Mutational analysis of a nanobody designed against a biotin/lipoyl attachment domain-containing protein

The target is a biotin/lipoyl attachment domain-containing protein from unclassified Candidatus Arthromitus.

Target sequence: MKVYRIKVNGKVYEVEVELVENKDGNLTETPNKESHVPNVIERDKSEGNGENVKAPMQGSILSIKVSKGDRVLKGDTLLVLEAMKMENEILAPVSGMVSDIFVSEGKSVNNEDVLLVIS

Starting nanobody, numbered sequentially rather than by an antibody scheme: QVQLVESGGGLVQPGGSLRLSCAASGFISSIYQWSWVRQAPGEGFEWVSSIFWDGRTRDGDSAKGRFTTSRDDAKNTLYLQMSNLQPEDTGVYYCATLGLSPDRGNYFSWGQGTQVTVSS

Modelled complex:
Amino acid sequence: MKVYRIKVNGKVYEVEVELVENKDGNLTETPNKESHVPNVIERDKSEGNGENVKAPMQGSILSIKVSKGDRVLKGDTLLVLEAMKMENEILAPVSGMVSDIFVSEGKSVNNEDVLLVIS
Amino acid sequence: QVQLVESGGGLVQPGGSLRLSCAASGFISSIYQWSWVRQAPGEGFEWVSSIFWDGRTRDGDSAKGRFTTSRDDAKNTLYLQMSNLQPEDTGVYYCATLGLSPDRGNYFSWGQGTQVTVSS
Repeated sequence: MKVYRIKVNGKVYEVEVELVENKDGNLTETPNKESHVPNVIERDKSEGNGENVKAPMQGSILSIKVSKGDRVLKGDTLLVLEAMKMENEILAPVSGMVSDIFVSEGKSVNNEDVLLVIS
Repeated sequence: QVQLVESGGGLVQPGGSLRLSCAASGFISSIYQWSWVRQAPGEGFEWVSSIFWDGRTRDGDSAKGRFTTSRDDAKNTLYLQMSNLQPEDTGVYYCATLGLSPDRGNYFSWGQGTQVTVSS
């Protein structure tokens, strides 16, 4: 496995090259026996996979139902926010992996505070 | 945007019953949690009950055994059936919702409230 630095339009990428196919298969824009399809998504992944889950109102974190590294589906309960004496389930807006959690149980949050990230 | 309008409040004698309604309009397909909250005169808010998109209900202490929360998805309306009402149940009853929208994520909405008065 080899990692290369390439410059495209003034932007530098680190790519991993791996042979994908050695005949007509796919497409053709990469039909190369010794080449690997570059994986340039590491930077794009950090840009494209991060979905911030924000507090819909001010309140306190009553419980957190997930941990960093957990895979969640859209609609899964991530945490419970107490506001105005109500227990409010905060749901995953997308499916993915919980990549960061910025709050802990008992912490106060404001409207629009980022609670966690799903990538 | 979700708009919530509560109704069904009024004056009732102790031991009586009322059915409150909360009609939702606007972007209602995204609502996943509906709640009733009340505020007695001179007091803070008290959670009454919640119902979720999957039909689960959770009741606060004041609702257990006396109040039933239900939802009619065809009418986009939340109900609170209250029975055996007592003077301490007097207050303004609010409907609240949590929704999940593509452009805002989780978002919260309140209604304006409906007055319930229990007195002889």

All structures and effects on binding described here are predicted by computation, and none has been measured in a laboratory.

The first candidate changes binder phenylalanine 52 to lysine in CDR2 and leucine 100 to tyrosine in CDR3, and is predicted to bind far more weakly than the starting design. Lys52 replaces ring packing against target Glu89 with a salt bridge. Tyr100 keeps target Pro93, loses Leu91 and hydrogen-bonds to Glu51. The pose shifts, and although binder Asn106 gains a bond to the backbone of target Lys54, binder Tyr32 and Gln33 lose their bonds to the backbone of the target strand carrying Glu87 and Glu89. That loss may outweigh the gains, and the starting design remains the running best.

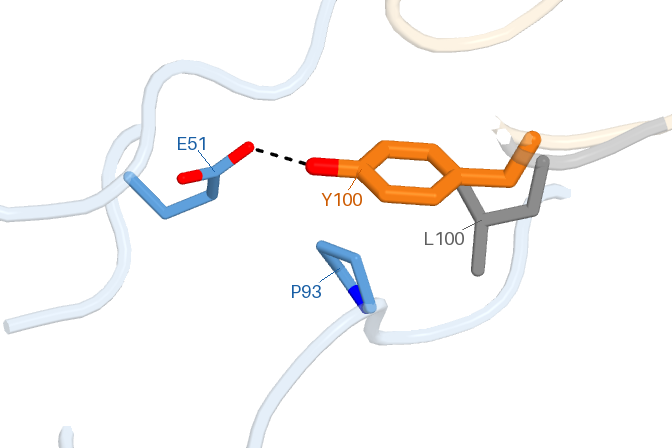
Leucine 100 (gray) to tyrosine (orange) with target Glu51 and Pro93 (blue), the old binder overlaid on the new pose. In every panel, a dashed line is a polar contact in that particular model; the discussion ignores those that don't recur across predictions.

Mutating tyrosine 107 to glycine in CDR3 is predicted to diminish binding. Both residues only graze target Pro56, so the contacts do not explain the result. Glycine may leave the loop too flexible.

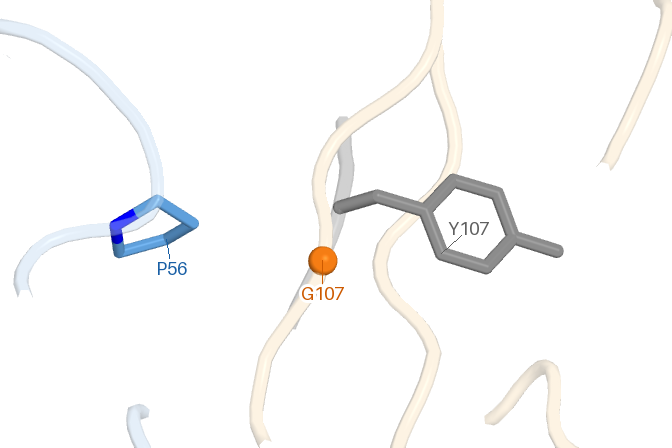
Tyrosine 107 to glycine, beside target Pro56.

A candidate with arginine 56 to tyrosine in CDR2 and leucine 98 to phenylalanine in CDR3 comes out behind in the prediction. Arg56 forms a salt bridge with target Glu89, whereas the neutral tyrosine finds no lasting partner. Phe98 retains target Pro56 and Asn88 and adds Ile90. Binder Asn106 gains packing against target Leu91, and binder Tyr32 moves its hydrogen bond from the backbone of target Glu89 to its side chain. Either mutation could carry the cost.

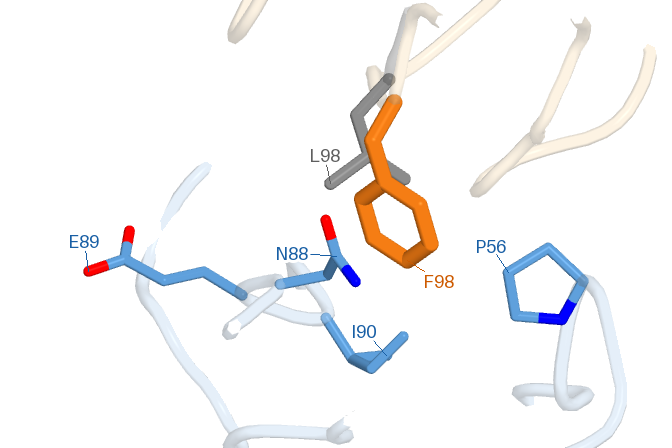
Leucine 98 to phenylalanine with target Pro56, Asn88, Glu89 and Ile90, the old binder overlaid on the new pose.

In CDR1, tyrosine 32 to isoleucine and glutamine 33 to isoleucine are together predicted to diminish binding greatly. The original residues hydrogen-bond to the target backbone, Tyr32 at Glu89 and Gln33 at Glu87 and Glu89, and an isoleucine side chain has no polar group to offer. Ile32 loses steady contact, Ile33 rests against target Leu91, and binder Trp47 parts from target Lys85. New packing by binder Ile31 against target Lys74 and Gly75, and by binder Leu100 against target Ala92, apparently cannot compensate.

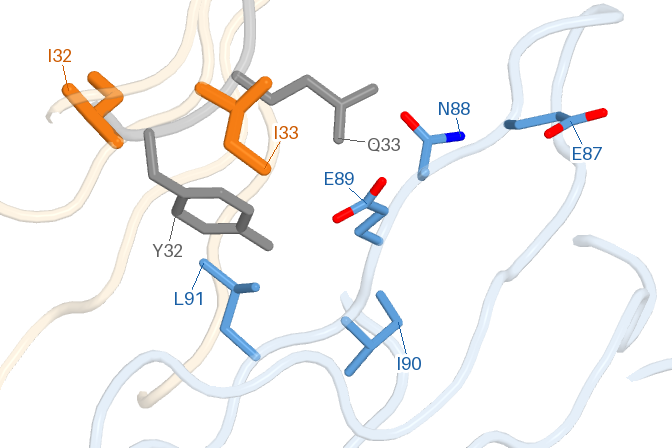
Tyrosine 32 and glutamine 33 to isoleucine, along target Glu87 through Leu91.

Phenylalanine 52 to glycine in CDR2 leaves predicted binding about the same and is not carried forward. Packing against target Glu89 disappears, while binder Gln33 trades its bond to the Glu89 backbone for one to target Asn88. The phenyl ring thus seems dispensable in this design.

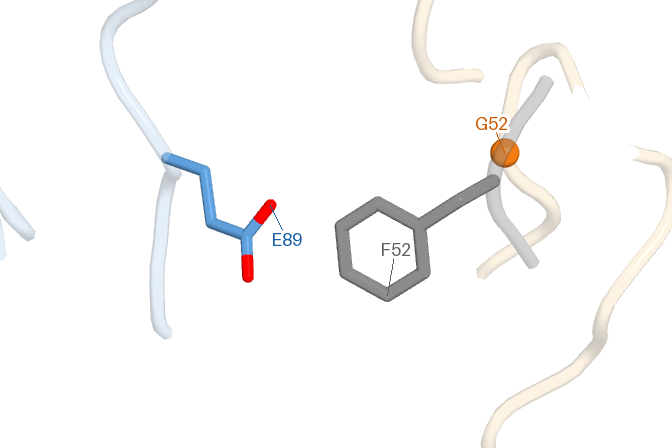
Phenylalanine 52 to glycine, beside target Glu89.

With asparagine 106 to arginine and phenylalanine 108 to serine, both in CDR3, the nanobody is predicted to bind far more weakly. In the running best, Asn106 lies against target Pro56 and Ile90 and hydrogen-bonds to the Leu91 backbone, while Phe108 covers a nonpolar target patch of Pro56, Met57, Met84 and Met86. The candidate cannot be placed reliably, so its contacts are unknown. A long charged side chain and a small polar one are plausibly poor substitutes in these roles.

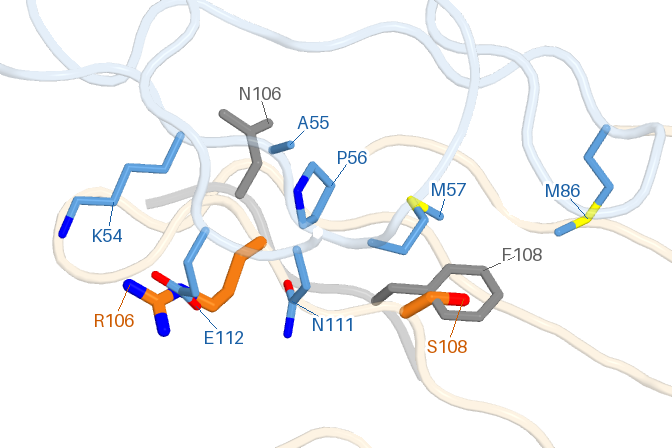
Asparagine 106 to arginine and phenylalanine 108 to serine, overlaid on the earlier pose near target Lys54, Pro56, Met57 and Met86.

Leucine 98 to phenylalanine, now alone, comes out behind in the prediction. The ring adds target Met57 and Ile90 to the existing Pro56 and Asn88 contacts. However, binder Tyr32 and Gln33 lose their bonds to the backbone of target Glu89, and binder Phe52 also loses hold of that residue. The extra bulk appears to gain local packing at the expense of the fit along the strand.

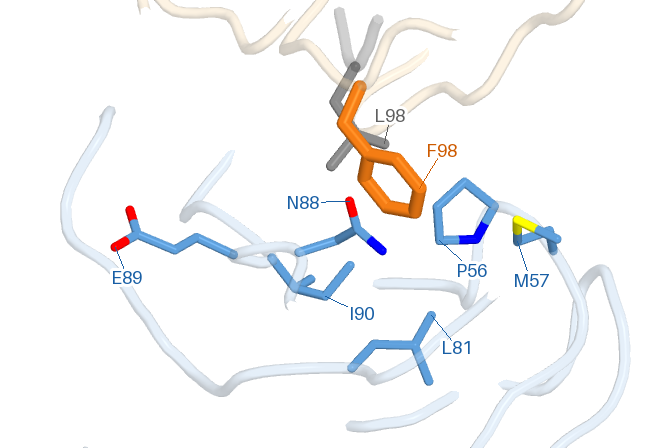
Leucine 98 to phenylalanine, among target Pro56, Met57, Leu81, Asn88, Glu89 and Ile90.

Combining leucine 100 to phenylalanine with phenylalanine 108 to proline is predicted to diminish binding sharply. Leu100 ordinarily sits against target Leu91 and Pro93, and Phe108 against the methionine-rich patch, but the candidate's placement is too uncertain to assign contacts. Proline may distort CDR3, although its effect cannot be separated from that of the larger residue at 100.

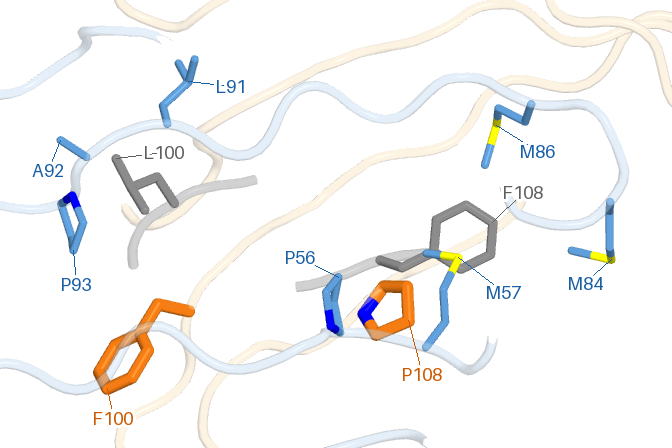
Leucine 100 to phenylalanine and phenylalanine 108 to proline, with target Pro56, Met57, Met84, Met86, Leu91 and Pro93.

The single mutation asparagine 106 to aspartate comes out far behind in the prediction, and no dependable binding mode emerges. Aspartate has nearly the same shape as asparagine but is negatively charged and lacks a side-chain hydrogen-bond donor. This suggests that the site by target Pro56, Ile90 and the Leu91 backbone favors a neutral amide and tolerates a buried charge poorly.

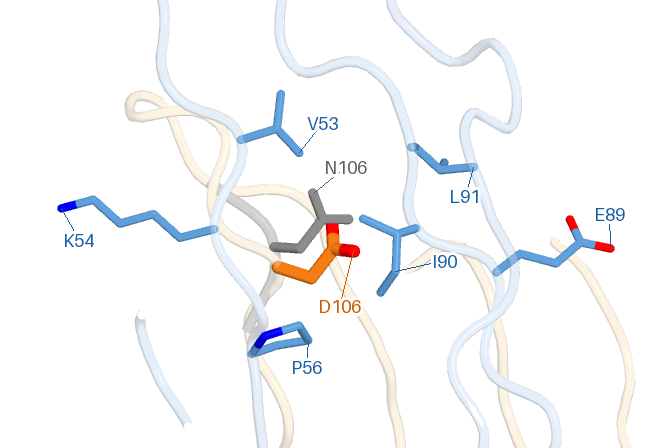
Asparagine 106 to aspartate, overlaid on the earlier pose near target Pro56, Glu89, Ile90 and Leu91.

Changing asparagine 106 to phenylalanine gives a candidate predicted to bind more weakly. The ring preserves contact with target Pro56 and Ile90, but the bond to the Leu91 backbone is gone. Keeping the packing without adding a charge may be why the penalty is smaller than for aspartate.

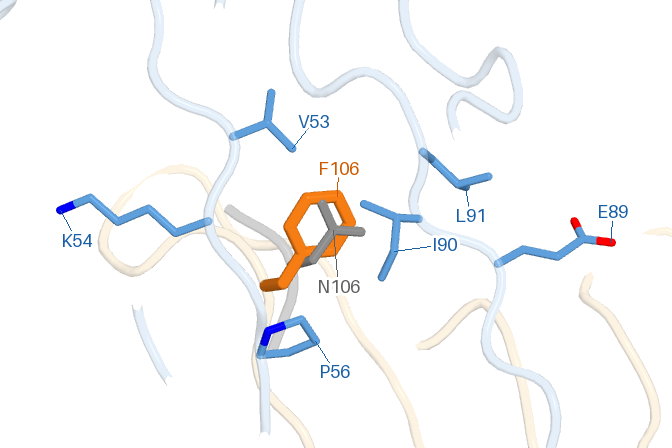
Asparagine 106 to phenylalanine, near target Pro56, Ile90 and Leu91.

Tryptophan 53 to lysine in CDR2 is predicted to boost binding, and this candidate becomes the running best. Neither residue touches the target consistently, so direct contacts offer no explanation. Lysine may simply suit this position better than a large hydrophobic ring does. Subsequent candidates carry Lys53.

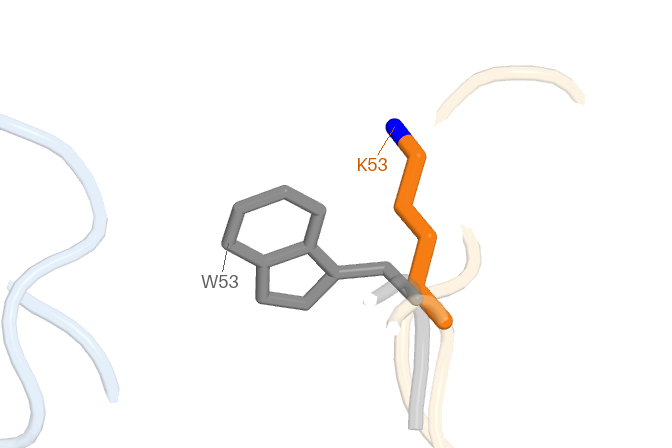
Tryptophan 53 to lysine, with no target residue near enough to draw.

Asparagine 106 to lysine, paired with phenylalanine 108 to valine, comes out far behind the new running best in the prediction. The candidate has no well-defined position on the target. Likely contributors are a charge where Asn106 meets the backbone of target Leu91 and reduced coverage of the methionine-rich patch, but neither is isolated.

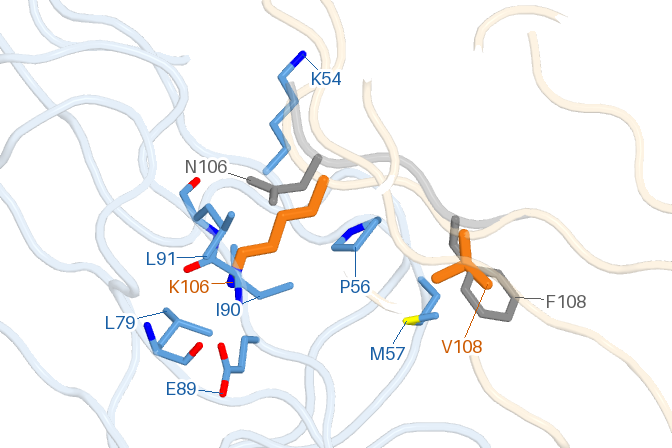
Asparagine 106 to lysine and phenylalanine 108 to valine, overlaid on the earlier pose near target Pro56, Met57, Ile90 and Leu91.

Predicted binding is essentially unchanged by isoleucine 28 to threonine in CDR1. This fits a position where neither side chain steadily engages the target, and the running best keeps Ile28.

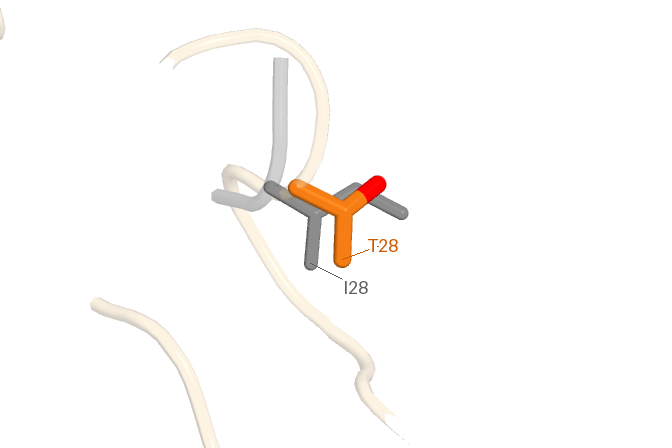
Isoleucine 28 to threonine, the old binder overlaid on the new pose, with no target residue in range.

Phenylalanine 52 to tyrosine together with tyrosine 107 to glycine is predicted to diminish binding. Tyr52 leans on target Glu89 as phenylalanine does, and binder position 107 still only brushes target Pro56. The contacts reveal no cause, but Gly107 is the likelier one because it is also unfavorable alone.

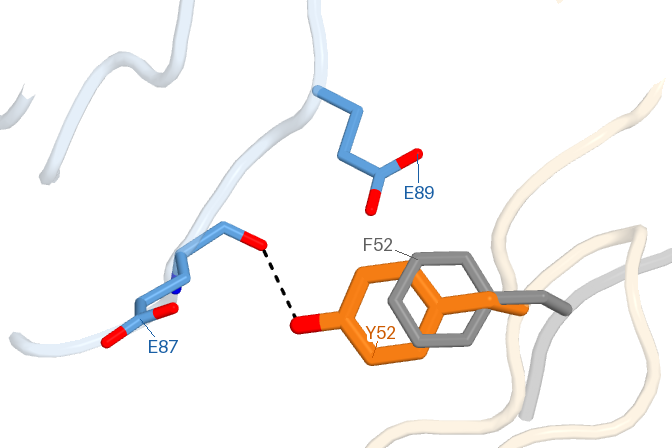
Phenylalanine 52 to tyrosine, beside target Glu87 and Glu89.

A candidate combining tyrosine 32 to phenylalanine, leucine 100 to isoleucine, glycine 105 to isoleucine and asparagine 106 to glutamate is predicted to bind much more weakly. No trustworthy pose is available for comparison. The mutations remove the Tyr32 hydroxyl near target Glu89, reshape the side chain against target Leu91 and Pro93, and add bulk where Gly105 skims that proline. They also put a negative charge at binder position 106, which, judging from aspartate, could be sufficient to cause the loss.

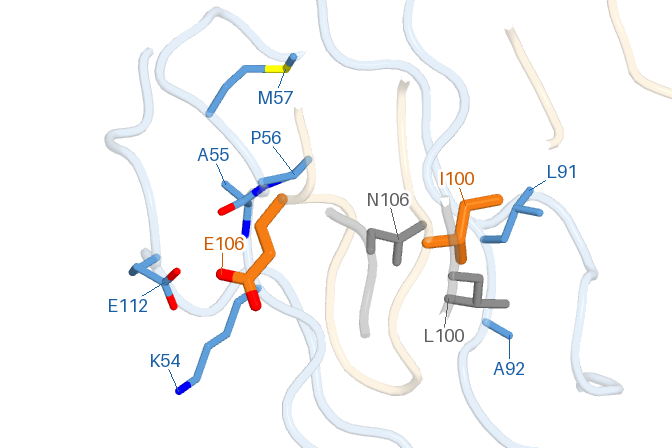
Asparagine 106 to glutamate and leucine 100 to isoleucine, overlaid on the earlier pose near target Lys54, Pro56, Leu91 and Ala92.

Isoleucine 28 to threonine with phenylalanine 52 to tyrosine comes out ahead in the prediction, and both mutations join the running best. Tyr52 keeps the packing against target Glu89 and adds a hydrogen bond to the Glu87 backbone. Binder Gln33 gains a bond to target Asn88, and binder Lys53 now bonds to target Thr77 and the Gly75 backbone. The tyrosine hydroxyl is a plausible source of the gain, but Tyr52 is not tested alone, and its new bond is absent when it is paired with Gly107.

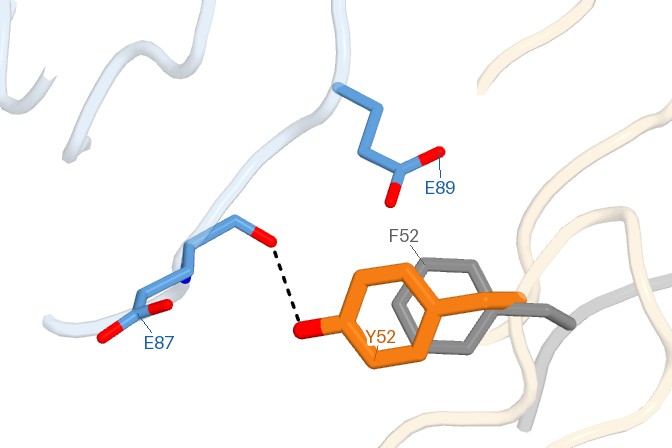
Phenylalanine 52 to tyrosine, shown with target Glu87 and Glu89.

With serine 29 to arginine in CDR1, threonine 57 to isoleucine in CDR2, and arginine 104 to leucine and phenylalanine 108 to leucine in CDR3, the nanobody is predicted to bind more tightly and becomes the running best. Binder positions 29, 57 and 104 make no persistent target contact before or after. Leu108 keeps target Met57 but gives up Pro56 and Met86, while binder Leu100 gains target Ala92. These changes do not clearly explain the improvement, and no single mutation can be credited.

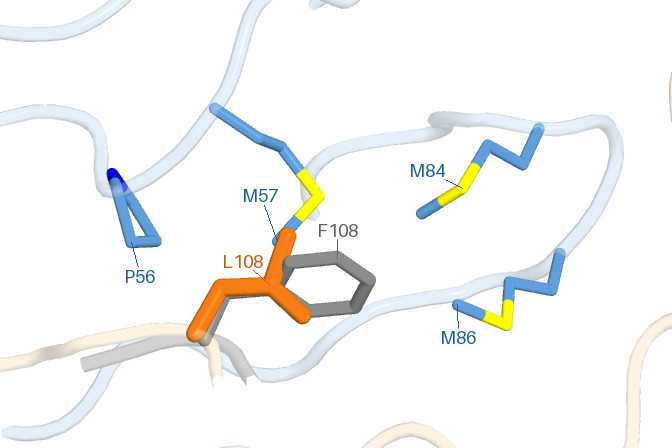
Phenylalanine 108 to leucine, with target Pro56, Met57, Met84 and Met86.

This design is the best overall and is predicted to bind far more tightly than the starting nanobody, with a confidently modelled interface. It carries Thr28, Arg29, Tyr52, Lys53, Ile57, Leu104 and Leu108.

Final sequence: QVQLVESGGGLVQPGGSLRLSCAASGFTRSIYQWSWVRQAPGEGFEWVSSIYKDGRIRDGDSAKGRFTTSRDDAKNTLYLQMSNLQPEDTGVYYCATLGLSPDLGNYLSWGQGTQVTVSS

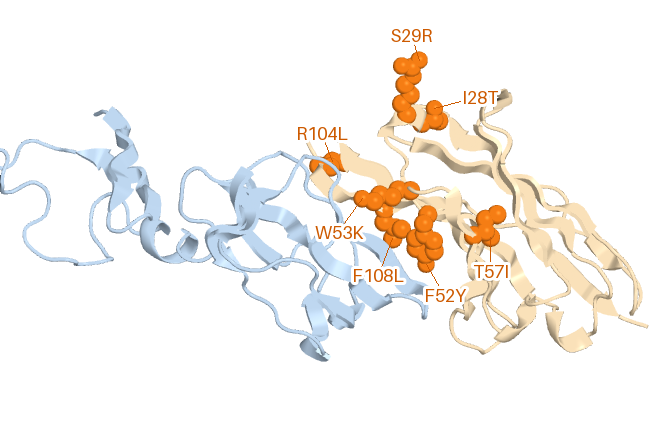
The final complex, with the target pale blue, the binder pale orange and side chains that differ from the start as orange spheres.

The predictions favor a binder that hydrogen-bonds to the backbone of the target strand from Glu87 to Leu91. Neutral polar binder residues do this work: Tyr32 at target Glu89, Gln33 at Glu87 and Glu89, Tyr52 at Glu87, and Asn106 at Leu91. Basic residues flank them, with binder Arg58 forming a salt bridge to target Glu87 and binder Lys53 reaching target Gly75 and Thr77.

Around this strand, the favored design uses nonpolar side chains. Binder Leu98 meets target Pro56, Met57 and Asn88, binder Leu100 spans target Leu91 to Pro93, and binder Leu108 touches target Met57. Framework Phe45 and Trp110 cover target Met84, and framework Trp47 covers target Met86.

The predictions argue against replacing binder Asn106, especially with a charged residue, enlarging Leu98 to phenylalanine, placing glycine at 107, or making both 32 and 33 aliphatic. Position 108 accepts phenylalanine or leucine, while serine, proline and valine appear only in strongly disfavored combinations. Added packing or a new salt bridge is not favored in any candidate where it comes with lost hydrogen bonds to the target strand.